# A nanobody against a Caulobacter response regulator

The target is a two-component system response regulator from Caulobacter vibrioides, possibly just one domain of the protein. The site is a largely hydrophobic patch of helices and loops with charged residues around it.

Target sequence: MPPAVIAVIDDDALVRAAIASLIRSYDYQTIVFASAAEFLATPPEAVSCIVSDLQMPELTGLDLARALHAADGPPLILMTAHSTPSARQDAADAGVRAVLEKPLDPEVLVAVIRDAITDRA

Starting nanobody: QVQLQESGGGTVQPGGSLKLSCSAAPESGVIILAMGWFRQAPGQEREFVAGILLVIPASYYADSVKGRFTISRDNAMNAVYLQMNSVKAEDTAVYYCAAVVIPPGGGARYLAAYWGQGTQVTVSS

Computed backbone of the complex, before any changes:
Amino acid sequence: MPPAVIAVIDDDALVRAAIASLIRSYDYQTIVFASAAEFLATPPEAVSCIVSDLQMPELTGLDLARALHAADGPPLILMTAHSTPSARQDAADAGVRAVLEKPLDPEVLVAVIRDAITDRA
Amino acid sequence: QVQLQESGGGTVQPGGSLKLSCSAAPESGVIILAMGWFRQAPGQEREFVAGILLVIPASYYADSVKGRFTISRDNAMNAVYLQMNSVKAEDTAVYYCAAVVIPPGGGARYLAAYWGQGTQVTVSS
Repeated sequence: MPPAVIAVIDDDALVRAAIASLIRSYDYQTIVFASAAEFLATPPEAVSCIVSDLQMPELTGLDLARALHAADGPPLILMTAHSTPSARQDAADAGVRAVLEKPLDPEVLVAVIRDAITDRA
Repeated sequence: QVQLQESGGGTVQPGGSLKLSCSAAPESGVIILAMGWFRQAPGQEREFVAGILLVIPASYYADSVKGRFTISRDNAMNAVYLQMNSVKAEDTAVYYCAAVVIPPGGGARYLAAYWGQGTQVTVSS
């Protein structure tokens, strides 16, 4: 059985690589993108879940989440260095499956990914 | 699942302006997430130019065109436009309209891309 594919979107190359490596260590496959625009330009056909940074140039992770939610697309998890009550409310309104604060707890990240994939459809 | 038709290509002088149009005809139940423009010059890989989300007002651009090109959409949601200003020789390419959609139904959600046939833009004196 092929492993689930997790898209990782973060404009910081080192953070992106670290998160992708972490996710792969739990037997997922990853496809990485430096921006939401890059993701939308070459969308993977079979993405099970998207893990995206909130703060990015041009299109934020919240912009992407809102568009995916309105279109009933794949589930999205946001990462942020700073979580506020208003940011959490905006994420909830956008259908975001979880908002995770950096630095990420690996076990929390994987649990949220697993739940997002299981509750899909 | 969506038909795309580009128009507006042609020859323009350096520093000039040109406006491209793309009309979309989605089949019933198809949700268009984003539309945008890509370009391909001879011997080059196709590259992203500009895009726009259709459910929220957000547009995004390749660095090479920021400040010179503007993407917009018709309020009726049947067309997107690329206003090309201050054009340069390196803008010479075939320009493709693209749409990213979510097809209707099923147990799996996935994204699909559809492409127009392309319109030639030539920047020459």

Numbering runs sequentially along each chain, without an antibody scheme. All structures and binding effects here are computed, and none is measured. Each variant mutates the incumbent, the best nanobody so far, and is compared with it.

## CDR3 and CDR1

Mutating proline 104 to arginine is predicted to leave binding about the same, so the incumbent stays. Neither residue at this CDR3 position makes lasting contact with the target.

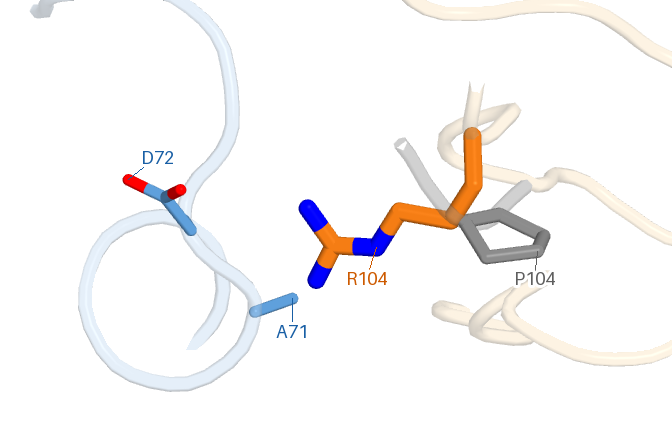
Proline 104 to arginine near target Ala71 and Asp72, with the old side chain gray, the new one orange and target residues blue. Each close-up shows one of several predicted models, with close polar atoms joined by dashes; only those that persist from model to model count as bonds in the text.

Leucine 33 to arginine, with tyrosine 110 to lysine, is predicted to weaken binding greatly. The nanobody's Leu33 sits against target Leu40, Ala67 and Leu68, while its Tyr110 only grazes target Glu45. The variant has no reliable pose. A charge in that nonpolar patch is a plausible cause, though the mutations are not separated.

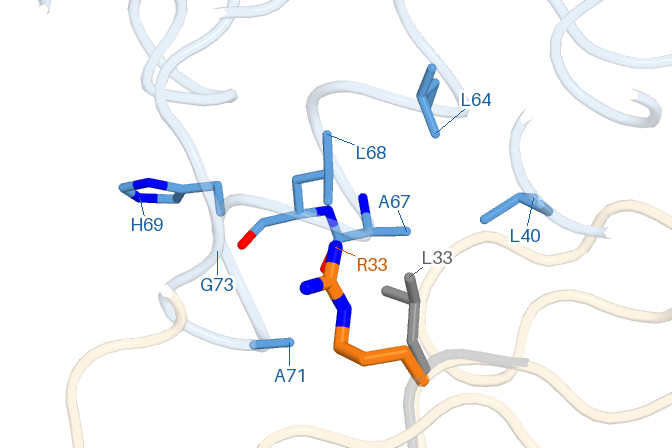
Leucine 33 to arginine, overlaid on the earlier pose, with target Leu40, Ala67 and Leu68.

## CDR2

Together, isoleucine 56 to tyrosine and tyrosine 60 to phenylalanine are predicted to weaken binding. In the incumbent, Ile56 lies against target Asp63 and Arg66, and Tyr60 covers target Ala37, Leu40 and Leu59. The variant cannot be placed confidently, so either the added ring or the missing hydroxyl could be responsible.

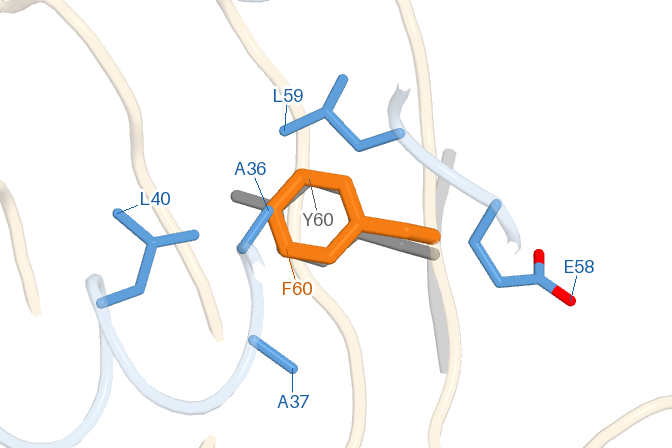
Tyrosine 60 to phenylalanine beside target Ala37, Leu40 and Leu59.

Pairing leucine 53 to tyrosine with tyrosine 60 to phenylalanine is also predicted to weaken binding. The nanobody's Leu53 rests on target Leu59 and Ala67, where a ring may be too bulky, but the new pose is uncertain. Both weakened variants share Phe60, which is never tested alone.

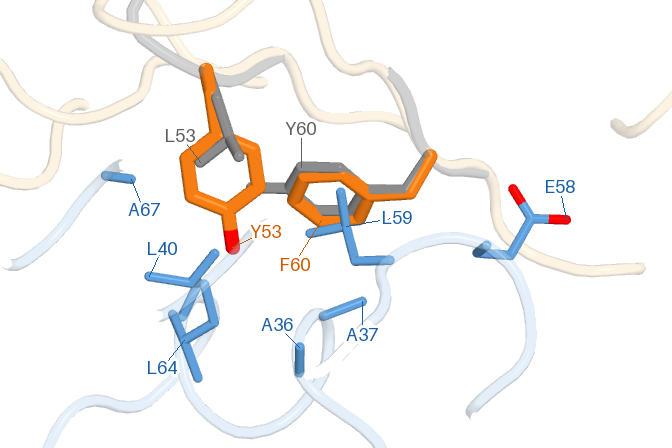
Leucine 53 to tyrosine and tyrosine 60 to phenylalanine, overlaid on the earlier pose, with target Leu40, Leu59 and Ala67.

## Around target Ala71

Isoleucine 31 to threonine, with isoleucine 102 to valine, is predicted to strengthen binding, and both enter the incumbent. The two smaller side chains keep their predecessors' contact with target Ala71, and Val102 also reaches target Gly73. Compact, branched residues may fit this helix end more closely, although neither mutation can be credited separately.

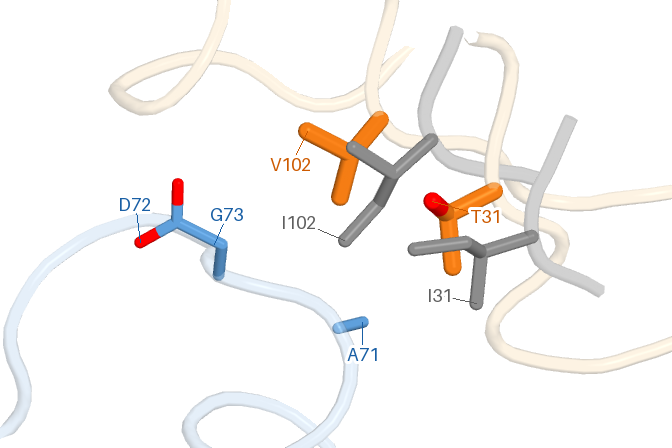
Isoleucine 31 to threonine and isoleucine 102 to valine around target Ala71 and Gly73.

## Target Ala46, Leu59 and their surroundings

Tyrosine 110 to aspartate makes no appreciable difference to predicted binding and is not adopted. The tyrosine leans on target Ala46, which the aspartate merely brushes, suggesting that this contact contributes little.

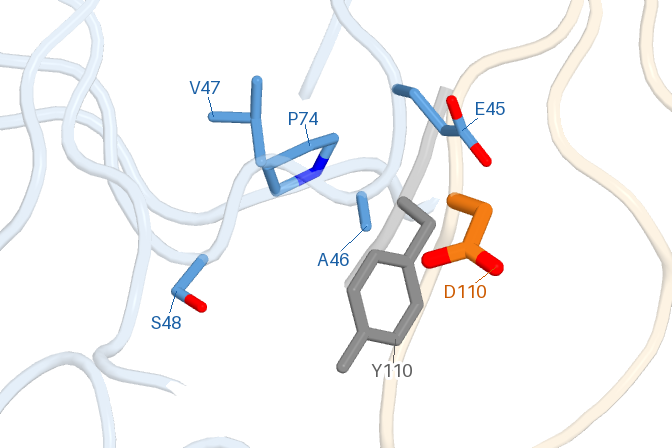
Tyrosine 110 to aspartate near target Glu45 and Ala46.

Combining alanine 58 to valine with tyrosine 110 to aspartate is predicted to strengthen binding, and both are carried forward. The nanobody's Ala58 hardly reaches target Leu59, whereas valine packs against target Leu59 and Asp63. Nanobody Tyr60 gains contact with target Glu58, and nanobody Val100 with target Leu40. Since the aspartate alone is neutral and remains peripheral, valine probably provides the gain by filling spare room.

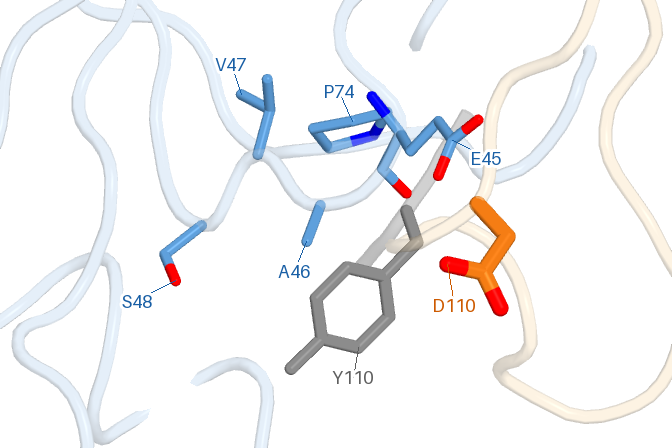
Tyrosine 110 to aspartate in the double variant, with target Glu45 and Ala46.

A large predicted weakening follows from leucine 111 to glutamate. The leucine nestles among target Phe39, Pro43 and Pro74, and its replacement leaves no dependable pose. These nonpolar rings probably offer a carboxylate nothing to offset the water it would shed.

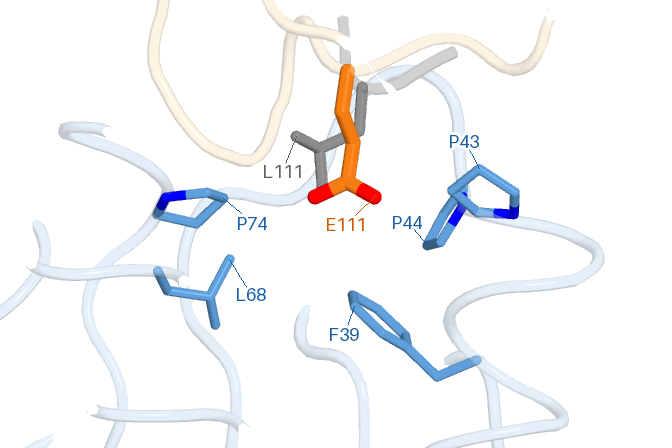
Leucine 111 to glutamate, overlaid on the earlier pose, with target Phe39, Pro43 and Pro74.

Valine 58 to methionine is predicted to weaken binding. Methionine still meets target Leu59 and Asp63, but nanobody Ile56 loses target Asp63, and nanobody Lys66 no longer packs against target Glu58. The longer side chain may displace its neighbours.

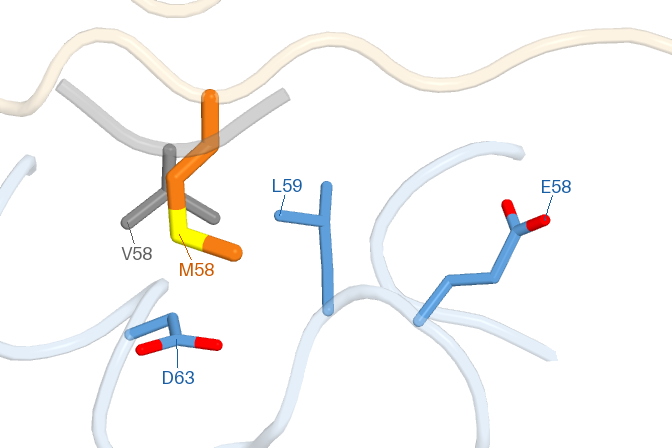
Valine 58 to methionine beside target Glu58, Leu59 and Asp63.

## Across the hydrophobic face

With valine 102 to glycine, the nanobody is predicted to bind more weakly. Valine rests on target Gly73, while glycine only skims target Ala71. Nanobody Leu33 picks up target Ala71, but nanobody Val100 loses target Pro43. Removing the side chain probably sacrifices packing and loosens CDR3.

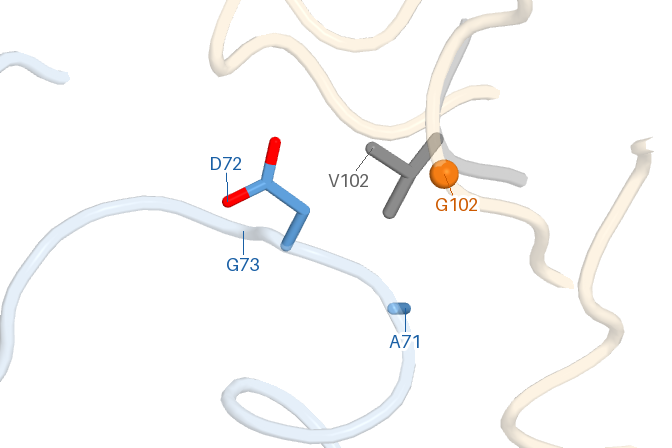
Valine 102 to glycine near target Ala71 and Gly73.

Tyrosine 60 to asparagine, with alanine 112 to isoleucine, is predicted to weaken binding sharply. The incumbent's Tyr60 spans target Ala37, Glu58 and Leu59, while its Ala112 is only just in reach of target Pro43. No trustworthy pose emerges. Losing the broad aromatic surface could explain this, as could crowding by the isoleucine.

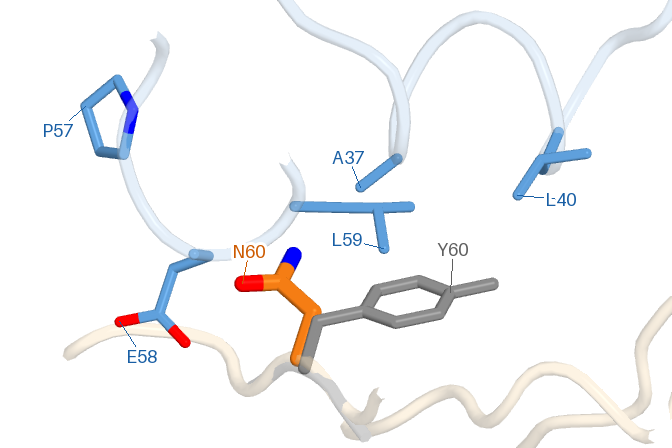
Tyrosine 60 to asparagine, overlaid on the earlier pose, with target Ala37, Glu58 and Leu59.

## Target Pro43 and the interface margins

Alanine 113 to glutamine is predicted to strengthen binding, giving a new incumbent. Glutamine keeps the contact with target Pro43 and adds a hydrogen bond to the backbone of target Ala41. That bond seems to outweigh the packing lost between nanobody Tyr60 and target Glu58, and between nanobody Val100 and target Leu40.

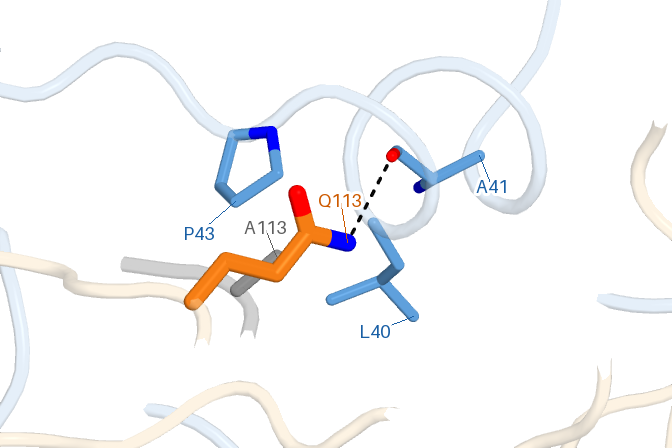
Alanine 113 to glutamine beside target Ala41 and Pro43.

Predicted binding weakens greatly with valine 100 to phenylalanine plus alanine 108 to aspartate. The nanobody's Val100 sits on target Pro43, and its Ala108 touches target Arg120 and hydrogen-bonds to it through the backbone. With the new pose unresolved, crowding by phenylalanine and repulsion between aspartate and target Asp72 are only possibilities.

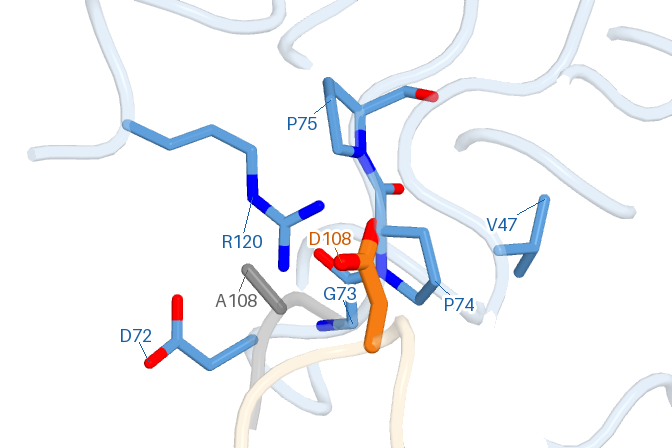
Alanine 108 to aspartate, overlaid on the earlier pose, with target Asp72 and Arg120.

Valine 58 to leucine, alongside glutamine 113 to glutamate, is predicted to weaken binding substantially. The model no longer settles on a pose. Leucine may overfill valine's place against target Leu59 and Asp63. Glutamate, unlike glutamine, cannot donate a side-chain hydrogen bond to the backbone of target Ala41, so either change could matter.

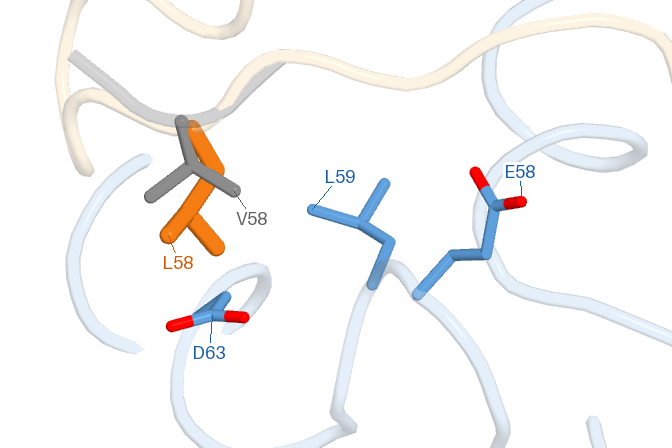
Valine 58 to leucine, overlaid on the earlier pose, with target Glu58, Leu59 and Asp63.

Changing both isoleucine 56 and valine 58 to asparagine is predicted to weaken binding markedly. The original pair lies along target Leu59, Asp63 and Arg66, but neither asparagine holds a contact. The pose shifts and nanobody Leu53 leaves target Leu59, suggesting that this part of CDR2 needs nonpolar surface.

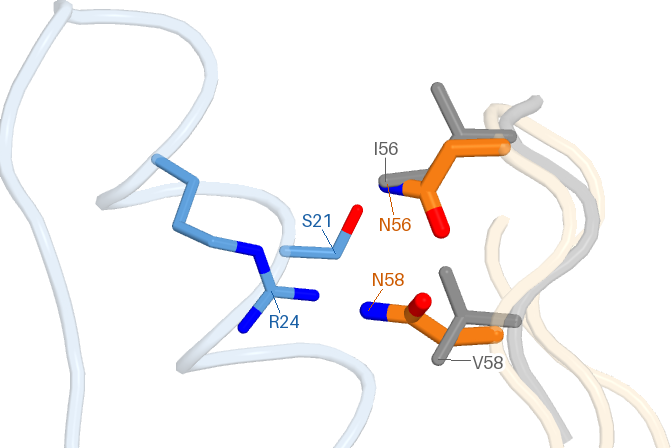
Isoleucine 56 and valine 58 to asparagine, with the old nanobody overlaid on the new pose, and target Ser21 and Arg24.

Serine 59 to glycine, with alanine 108 to arginine, is predicted to strengthen binding, and both are kept. Glycine grazes target Glu58, where serine had no stable contact, and arginine gives up alanine's contacts with target Arg120 to brush target Ala46. Nanobody Leu53, Tyr60 and Arg109 gain packing on target Leu40, Glu58 and Pro74 respectively, while nanobody Ile56 and Val58 lose target Asp63. The mutated residues' own contacts do not explain the gain.

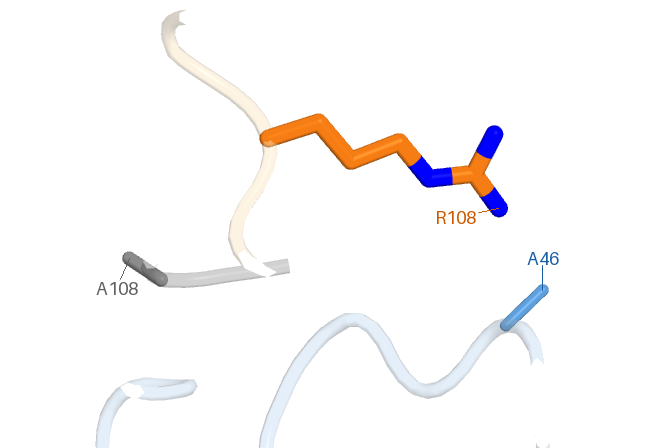
Alanine 108 to arginine near target Ala46, with the old nanobody overlaid on the new pose.

## The assembled interface

This last variant is the best overall, with a confidently modelled interface and much stronger predicted binding than the start. It carries Thr31, Val58, Gly59, Val102, Arg108, Asp110 and Gln113.

Final nanobody: QVQLQESGGGTVQPGGSLKLSCSAAPESGVTILAMGWFRQAPGQEREFVAGILLVIPVGYYADSVKGRFTISRDNAMNAVYLQMNSVKAEDTAVYYCAAVVVPPGGGRRDLAQYWGQGTQVTVSS

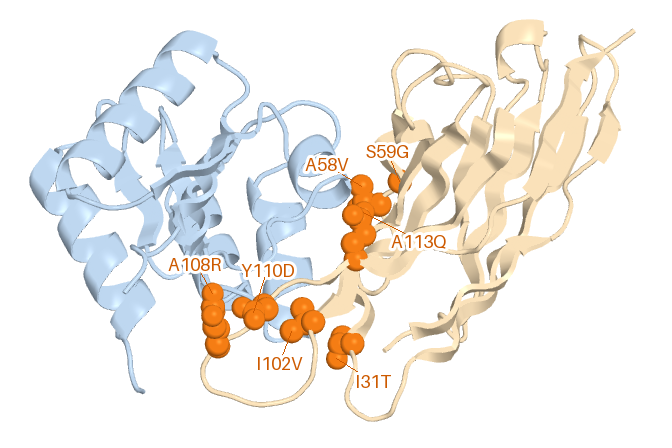
The final complex, with the target pale blue, the nanobody pale orange and side chains that differ from the start as orange spheres.

The predictions favor a nonpolar centre. Nanobody Leu33 and Leu53 cover target Leu40 and Ala67, Tyr60 spans target Ala37, Leu40 and Leu59, and Leu111 sits among target Phe39, Pro43 and Pro74. Compact side chains suit the surrounding positions: nanobody Val58 on target Leu59, Val100 on target Pro43, and Thr31 and Val102 on target Ala71.

At the rim, they favor a neutral hydrogen-bond donor at nanobody position 113, facing the backbone of target Ala41. Nanobody Lys66 and Arg109 form salt bridges with target Glu58 and Asp72, though neither is tested by mutation.

The clearest things to avoid are a charge at nanobody position 111, a long side chain at 58 and no side chain at 102. Paired mutations also caution against a charge at 33, small polar residues at 56 and 58, larger rings at 53, 56 or 100, and replacing Tyr60.